Side-chain preferences of a minibinder against the magnesium transporter CorA

CorA is a membrane protein that carries magnesium ions into cells. The site examined here comprised one face of a target helix, together with a nearby loop, a strand and part of a second helix. A structure prediction model generated all structures and binding outcomes, and none was measured.

Target sequence: MLQPRPDPSASASVSQAGWPGLIWAWVFDAEGRATPLGGRPLEAVLSDPEASVWLHFNLADLRGRDWIAERSPLPEGARTLLLEDDDHLSLVAEDGALVGVFADFRREFDHGTQDLARLRFVLSGPLLVTCRRHALHAVEEVRGALLSGRSFEGGGLGVLESIFENFAAQVGAVARELSGQIEKIEDRVVDETVAAEDVRLGPIRRTALKLNRQLGALRLHFSAFVDNAGEDQVPEAVAAMVERVALRLDTVGREIEAIQERARILQEEVAAKAAAETNRQLSALSGMTALFLPATLVTGLFGMNTHGLPFESSPSGFWLAFLCGGLGSAAVYLYLRWLGLMK

Starting binder, 92 residues: SEEKAELLRSLAERLLEEFEEHVAETGEESFNGGVTRSNVELAADALIDMADHIDDEDFEEYANENDVDLVLSVFRYSGLTELLEEFEEFLQ

The two are predicted to dock like this:
């Protein structure tokens, strides 16, 4: 049997007549092969115990919300949680379903400078329902894999795990990018070409901190689900998936924490070098001023056409002015050295 | 707004004190539900950032959804109901 390649135009927002707000719908067979739902009734597809379905909605569409609330086969508690306006991260068991709010990068923006967006989901047996307000990177990556013919073992469960794993992988990619930027700055600090790089550490540190706090909340929700008997309220396969994702998020979180510490140490080193350079520049400027200011004053005085200048008619007046200027400069230099302002 | 800044700093200090007391009493480096030292320290730092920038025009950047989520989650899963209620009142 040929594995059908999903038609992108058939999987678009119009693949389900009368479902405004539905972005796509996929049906998975026992082997995890995906085909568009098409015009098939959802209830008929779900009557097959080997079938699984993924529905993806635009959360801004009120008609999609109405369908989820009134017509969907989801448990009533899960429907309520899925449709809440509360965008706080969460992971709970409700009527045997896994319900939550997850984070993902926006697809249209660079992951390095943007806050994470929210993915709401319910996994109830063979049915996965996901909702979002903005196109999401990990979700679109999983859709891209489906369109290229990839199978998802477990259907909706496999899709959901793949979404979580793609997010973790993207965070890992950001971590490696930040690490590379830090390494370049470290190399320039060794070569003492550092002034411009002081400005660039702030964005790196802010990005790492924001990701670490977001991962911290996600790691907490997943570990709490595992530790607080949430596993007993969902099928064993779902619980096992949550545990695998919890471990993956923990690993990536530790990578981000390490980057934060490296950036902090580097910033302290850069600040110390900048302070030392400023002190050298101030010392050099002070030395130049201390040497030239007295001499300029003395030569300026002797250059005046005023009556009563000392030694005005002396044959050696030029050399005497030069000597006075030099002595003035030397006196100021010694005074500044005595004060400890110069070496 | 100085009162609000002191509330946030108080919440951070009390969170850290409650955690260290828990560690001293049980020997475990985590609260109930797996709230680790890393989570506690991140939440305390977020509260201090909010307090330091309470009067700034960009305060919304320091009280963003992600940082609020972290603090709420830490208080909730730690069982620190009094701190949770005080923070929820601040958010209103």
């Amino acid at each position: 049997m040929l594995q059908p390649r999903p038609d992108p135009s058939a999987s678009a927002s119009v693949s389900q007549a009368g479902w405004p707000g539905l972005i796509w719908a996929w049906v998975f067979d026992a082997e995890g092969r995906a085909t568009p739902l098409g015009g098939r009734p959802l209830e008929a597809v779900l009557s097959d115990p080997e079938a699984s379905v993924w529905l993806h909605f635009n959360l801004a569409d009120l008609r999609g919300r109405d369908w989820i609330a009134e017509r969907s086969p989801l448990p009533e508690g899960a429907r309520t949680l899925l449709l809440e306006d509360d965008d706080h991260l969460s992971l709970v068991a409700e009527d045997g379903a896994l319900v939550g709010v997850f984070a993902d990068f926006r697809r249209e923006f660079d992951h390095g400078t943007q806050d994470l967006a929210r993915l709401r989901f319910v996994l109830s047996g063979p049915l996965l329902v996901t909702c979002r307000r903005h196109a999401l990177h990990a979700v679109e990556e999983v859709r891209g894999a489906l369109l290229s013919g990839r199978s998802f073992e477990g259907g909706g469960l496999g899709v959901l795990e793949s979404i979580f794993e793609n997010f973790a992988a993207q965070v890992g990619a950001v971590a490696r990018e930040l690490s590379g930027q830090i390494e370049k700055i470290e190399d320039r600090v060794v070569d003492e070409t550092v002034a411009a790089e002081d400005v660039r550490l702030g964005p790196i540190r802010r990005t790492a901190l924001k990701l670490n706090r977001q991962l911290g909340a996600l790691r907490l929700h997943f570990s709490a689900f595992v530790d607080n008997a949430g596993e007993d309220q969902v099928p064993e396969a779902v619980a096992a998936m949550v545990e695998r994702v919890a471990l993956r998020l923990d690993t990536v979180g530790r990578e981000i924490e390490a980057i934060q510490e490296r950036a902090r140490i580097l910033q302290e080193e850069v600040a110390a070098k900048a302070a030392a350079e400023t002190n050298r520049q101030l010392s050099a400027l002070s030395g130049m001023t201390a040497l030239f200011l007295p001499a300029t004053l003395v030569t300026g005085l002797f250059g005046m056409n005023t009556h009563g200048l000392p030694f005005e008619s002396s044959p050696s007046g030029f050399w005497l002015a030069f000597l006075c200027g030099g002595l003035g400069s030397a006196a100021v230099y010694l005074y500044l050295r005595w004060l400890g302002l110069m070496k | 707004s100085e009162e609000k800044a002191e509330l946030l700093r108080s919440l951070a200090e009390r969170l850290l004190e409650e955690f260290e007391e828990h560690v001293a009493e049980t020997g475990e480096e985590s609260f109930n539900g797996g709230v680790t030292r890393s989570n506690v320290e991140l939440a305390a730092d977020a509260l201090i950032d909010m307090a330091d920038h309470i009067d700034d025009e960009d305060f919304e950047e320091y009280a963003n959804e992600n940082d609020v989520d972290l603090v709420l989650s830490v208080f909730r899963y730690s069982g620190l109901t009094e701190l949770l209620e005080e923070f929820e009142e601040f958010l209103q």

Below, every residue numbered 87 or higher belongs to the target, and the rest belong to the binder.

Round 1 changed valine 74 to tyrosine and tyrosine 77 to tryptophan in binder helix 4. Val74 had grazed target Leu220, while Tyr77 lay against Leu220, His221 and Ala224 and hydrogen-bonded to His221. Relative to the start, the computed outcome was strongly negative for binding. No reliable bound arrangement emerged, possibly because one or both larger rings crowded the target helix.

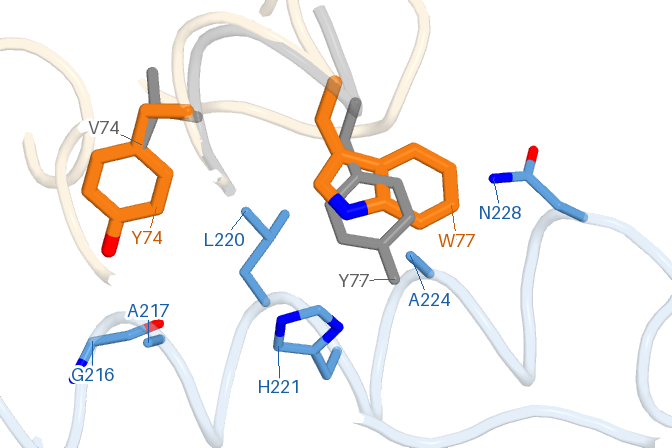
Tyrosine 77 to tryptophan and valine 74 to tyrosine near Leu220, His221 and Ala224, with old side chains gray, new ones orange and target residues blue. In every panel, a dashed line is a polar contact in that particular model; the text goes by what most predictions agree on, which may be fewer bonds.

Round 2 changed asparagine 66 to tyrosine in helix 3 and valine 74 to leucine. Asn66 had hydrogen-bonded to target Arg118 and touched Gln214. The binder's predicted hold was essentially unchanged. Tyr66 kept both contacts and reached Leu116, while Leu74 still only brushed Leu220. Binder Leu72 lost contact with His88, which may have offset any gain.

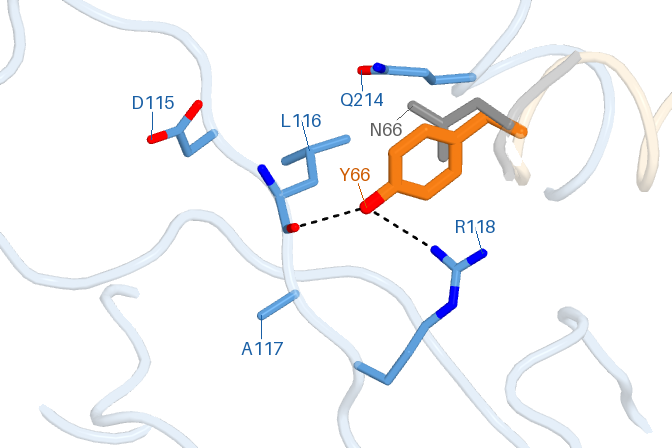
Asparagine 66 to tyrosine, with target Leu116, Arg118 and Gln214.

Round 3 changed alanine 46 to leucine in helix 2 and glutamate 65 to leucine in helix 3. Ala46 had rested on target Arg213, and Glu65 sat near the similarly charged Asp87. Predicted affinity was maintained. Leu46 stayed on Arg213 and Leu65 met Asp87, His88 and Arg118, suggesting that the charge repulsion had cost little.

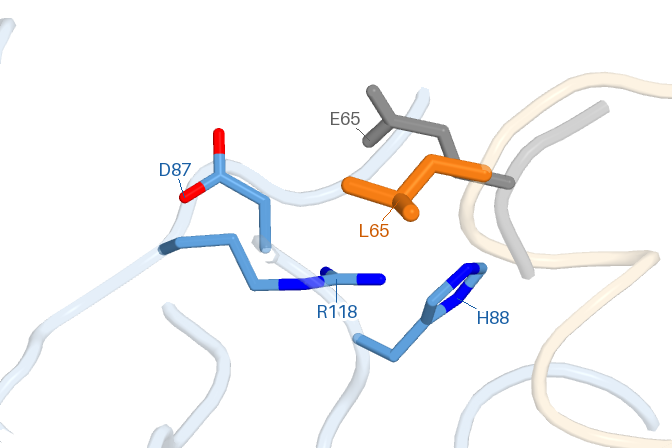
Glutamate 65 to leucine, with target Asp87, His88 and Arg118.

Round 4 changed serine 38 to asparagine in helix 2 and glutamate 61 to aspartate in helix 3. Ser38 had hydrogen-bonded to target Glu257, and Glu61 just reached Lys210. The computed outcome was flat for binding, leaving the start as the current lead. Asn38 kept the hydrogen bond, and the shorter Asp61 gave up only a marginal contact, which probably explained the tie.

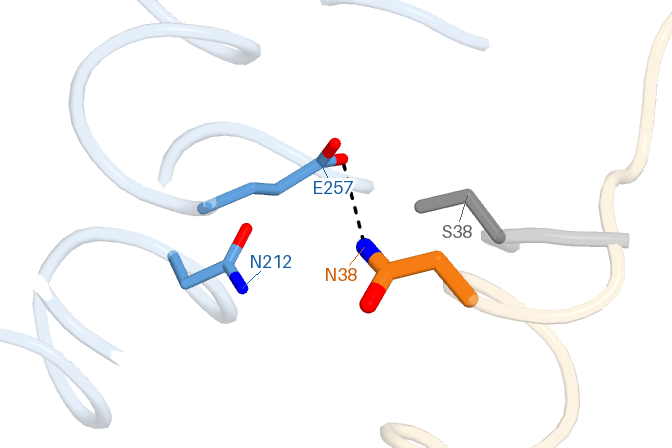
Serine 38 to asparagine, with target Asn212 and Glu257.

Round 5 changed glutamate 60 to alanine in helix 3 and serine 73 to alanine in helix 4. Glu60 had no lasting target contact, whereas Ser73 hydrogen-bonded to His221. The predicted hold tightened, and both mutations were carried forward. Ala73 settled on Ala217 and Leu220, binder Asn39 also met Leu220, and Ala60 stayed clear. A methyl group plausibly suited this nonpolar patch better than a hydroxyl, although neither mutation was tested alone.

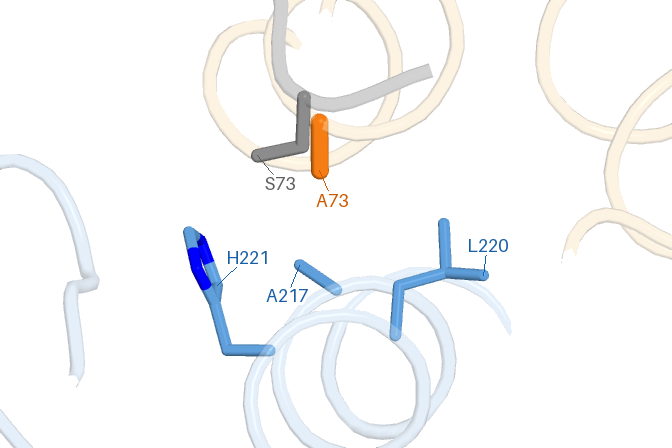
Serine 73 to alanine, with target Ala217, Leu220 and His221.

Round 6 changed alanine 46 to valine, at a position that only skimmed target Arg213 in the current lead. Expected affinity was maintained. Val46 made fuller contact with the arginine, but extra bulk here apparently added little, as with leucine earlier.

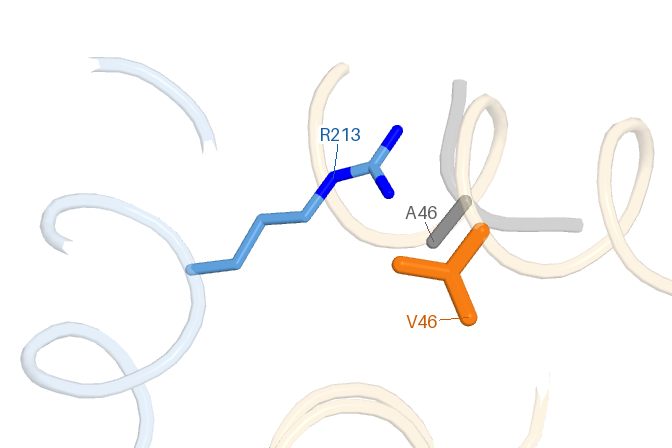
Alanine 46 to valine, with target Arg213.

Round 7 changed aspartate 69 to leucine and leucine 70 to phenylalanine in helix 4. Asp69 had hydrogen-bonded to target His88 and the Leu89 backbone and formed a salt bridge with Arg118. Leu70 had lain on Arg213 and Gly216. Against the current lead, the computed outcome was strongly negative for binding. Leu69 merely touched His88, Phe70 shifted to Gly216 and Ala217, and Ala73 left its patch. Losing the carboxylate's polar network was a likely cause, though the larger ring may have contributed.

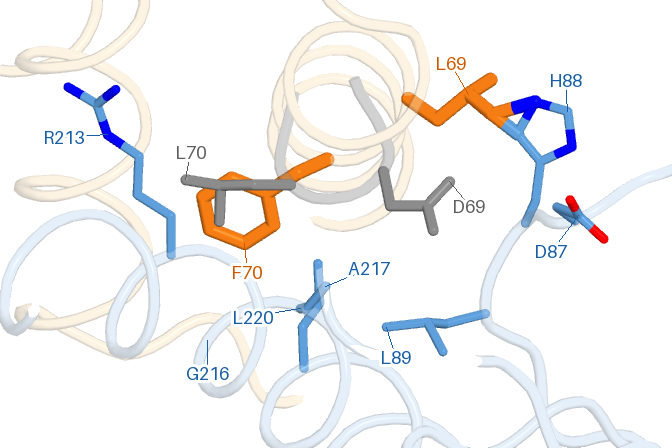
Aspartate 69 to leucine and leucine 70 to phenylalanine, with target His88, Leu89, Arg213, Gly216 and Ala217.

Round 8 changed aspartate 69 to serine, within that same network, and alanine 73 to tyrosine, over target Ala217 and Leu220. The predicted hold loosened greatly. Ser69 still bonded to His88 but lost Leu89 and Arg118, and Tyr73 leaned on His221 instead. Binder Glu65 and Asn66 also lost their bonds to Arg118. Serine was probably a poor substitute for the charge, and tyrosine may have been too large for its space.

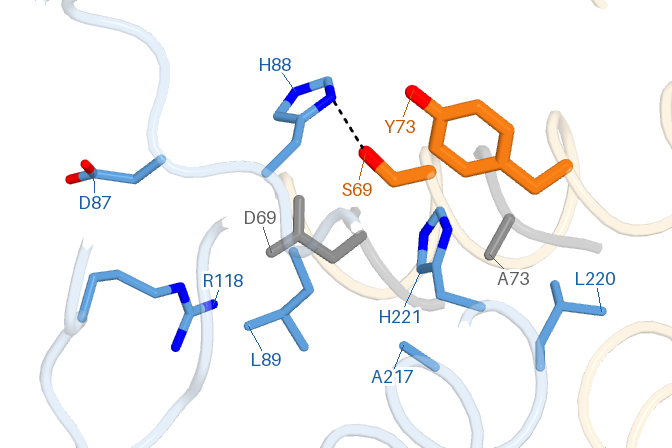
Aspartate 69 to serine and alanine 73 to tyrosine, with target His88, Arg118, Leu220 and His221.

Round 9 changed valine 35 to lysine in a binder loop that rested on target Leu220. Predicted affinity worsened. Lys35 hardly reached Leu220, and Ala73 lost its contacts with Ala217 and Leu220. A flexible, charged side chain seemed a poor cover for this hydrophobic surface.

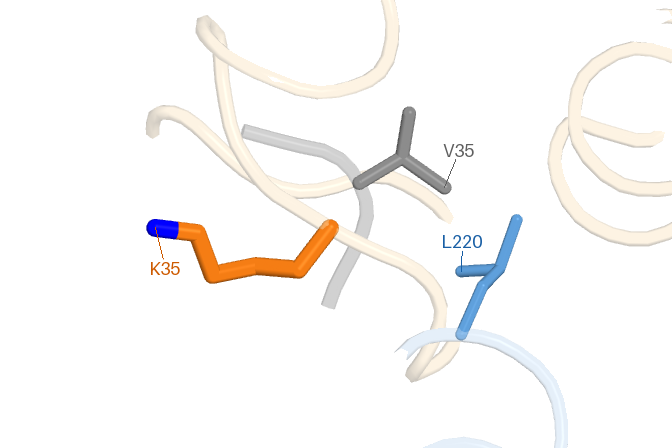
Valine 35 to lysine, with target Leu220.

Round 10 changed serine 38 to lysine, replacing the hydrogen-bond partner of target Glu257. The computed outcome was flat for binding. Lys38 lay against Glu257 without forming a salt bridge, suggesting that this position depended little on a specific polar bond.

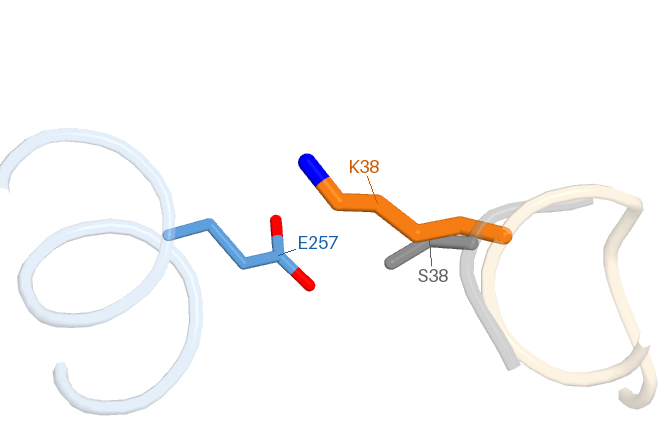
Serine 38 to lysine, with target Glu257.

Round 11 changed asparagine 39 to phenylalanine in helix 2 and leucine 70 to tryptophan. Asn39 had contacted target Leu220, and Leu70 had covered Arg213 and Gly216. The modelled hold loosened sharply, and the binder could not be placed with confidence. The rings may not have fitted so close to the target helix, but their effects could not be separated.

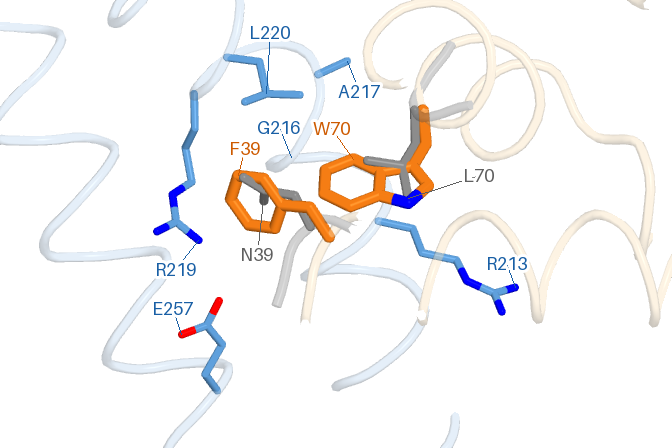
Leucine 70 to tryptophan and asparagine 39 to phenylalanine, with target Arg213, Gly216 and Leu220.

Round 12 changed aspartate 49 to tryptophan in helix 2 and valine 74 to tryptophan. Asp49 had formed a salt bridge with target Arg213, and Val74 lay at the edge of Leu220. Predicted affinity worsened greatly, and no dependable complex was obtained. Crowding at position 74, loss of the salt bridge or both could have been responsible.

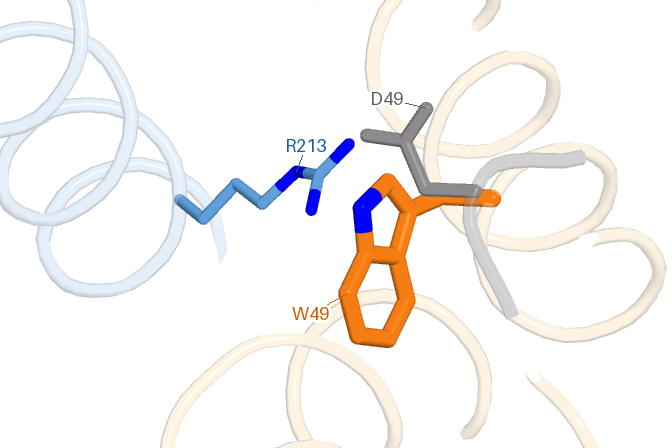
Aspartate 49 to tryptophan, with target Arg213.

Round 13 changed leucine 72 to threonine and valine 74 to tyrosine in helix 4. Leu72 had leaned on target His88, with Val74 grazing Leu220. The computed outcome was strongly negative for binding, and the binder's placement was again uncertain. Every variant with an aromatic residue at 74 had fared badly while leucine was tolerated, suggesting a size limit, although each carried a second mutation.

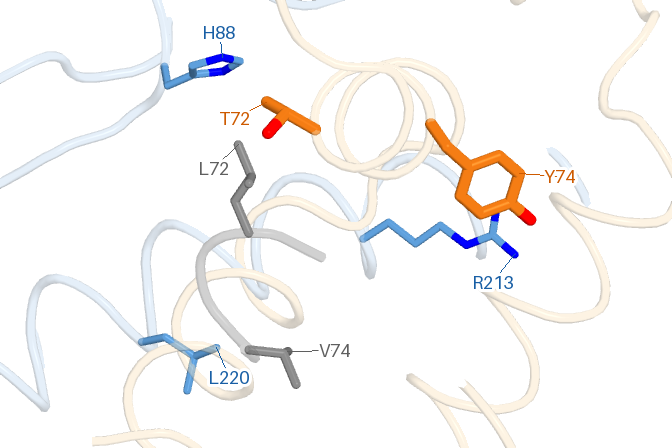
Valine 74 to tyrosine and leucine 72 to threonine, laid onto the earlier design's pose, with target His88, Arg213 and Leu220.

Round 14 changed valine 68 to alanine in helix 4, where the valine had lightly touched target His88. The predicted hold tightened greatly, and the variant became the current lead. Ala68 still only brushed His88, but Leu42 gained contact with Arg213, Leu70 with Ala217 and Ala73 with His221. Glu65 left both Asp87 and Arg118, and Ser38 lost its hydrogen bond. The smaller residue may have let the binder seat more closely, though its own contacts did not explain the gain.

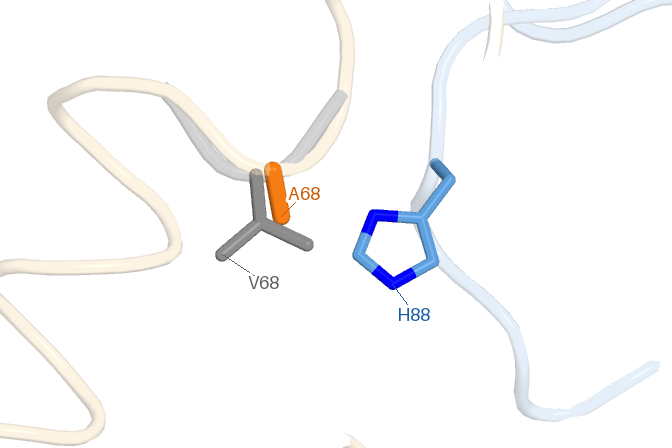
Valine 68 to alanine, with target His88.

Round 15 changed aspartate 49 to tyrosine and, in the loop before helix 4, aspartate 67 to isoleucine. Both aspartates had formed salt bridges with target Arg213. Expected affinity was maintained, and the current lead stood. Ile67 lay along Arg213 and Tyr49 grazed it. New hydrogen bonds from Asn64 to His88 and from the Asn66 backbone to Gln214 may have balanced the lost bridges and reduced packing by Leu42, Ala46 and Leu70.

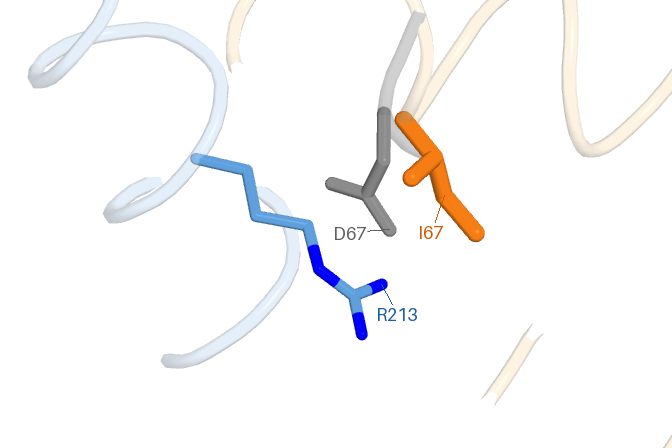
Aspartate 67 to isoleucine, with target Arg213.

Round 16 changed glycine 34 to leucine and aspartate 67 to glycine, both in binder loops. Gly34 had scarcely reached target Leu220, and Asp67 was paired with Arg213. The computed outcome was positive for binding, and both mutations were kept. Leu34 covered Ser223, Ala224 and Asp227. Gly67 gave up the salt bridge, while the backbones of Asn64 and Asn66 bonded to Gln214 and Arg213, respectively. Added packing, a more pliable loop or both may have helped.

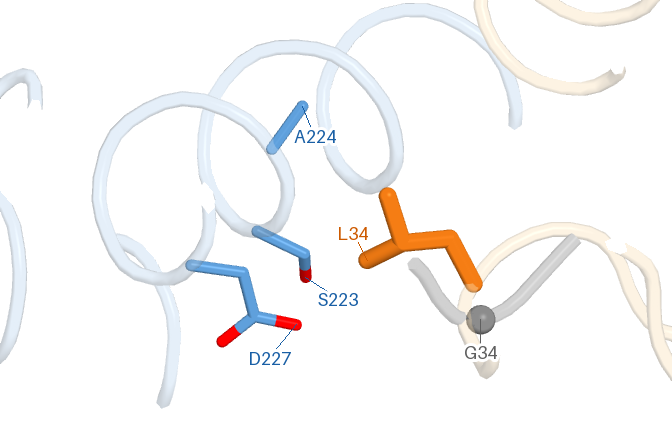
Glycine 34 to leucine, with target Ser223, Ala224 and Asp227.

The round 16 design was the best overall and was predicted to bind far better than the start. It carried glycine 34 to leucine, glutamate 60 to alanine, aspartate 67 to glycine, valine 68 to alanine and serine 73 to alanine.

Final binder sequence: SEEKAELLRSLAERLLEEFEEHVAETGEESFNGLVTRSNVELAADALIDMADHIDDEDFAEYANENGADLVLAVFRYSGLTELLEEFEEFLQ

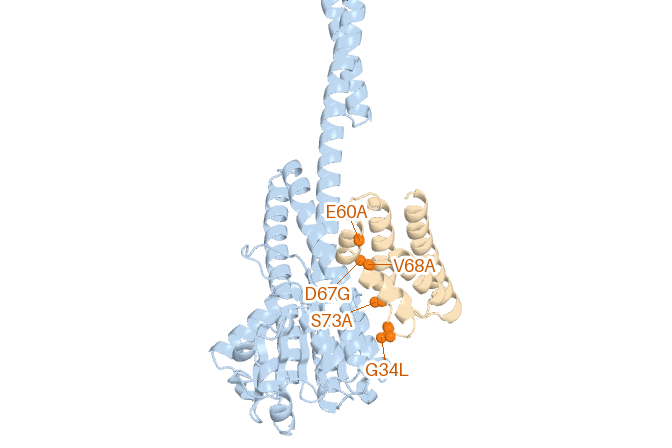
The final complex, with the target pale blue, the binder pale orange and side chains that differ from the start as orange spheres.

Overall, the predictions favored a binder that combined a polar anchor with close packing along the target helix. Asp69 supplied the anchor at target His88, Leu89 and Arg118, with Leu72 alongside. Leu42, Leu70, Ala73 and Tyr77 covered the helix from Asn212 to Ala224. Alanine was preferred to valine at 68, and paired mutations supported alanine at 73, leucine at 34 and glycine at 67. Positions 38, 46, 65 and 66 tolerated the substitutions tried, and the salt bridges to Arg213 appeared replaceable. The predictions argued against lysine at 35 and, on evidence from paired mutations only, against replacing Asp69 or placing aromatic side chains at 70, 73 or 74.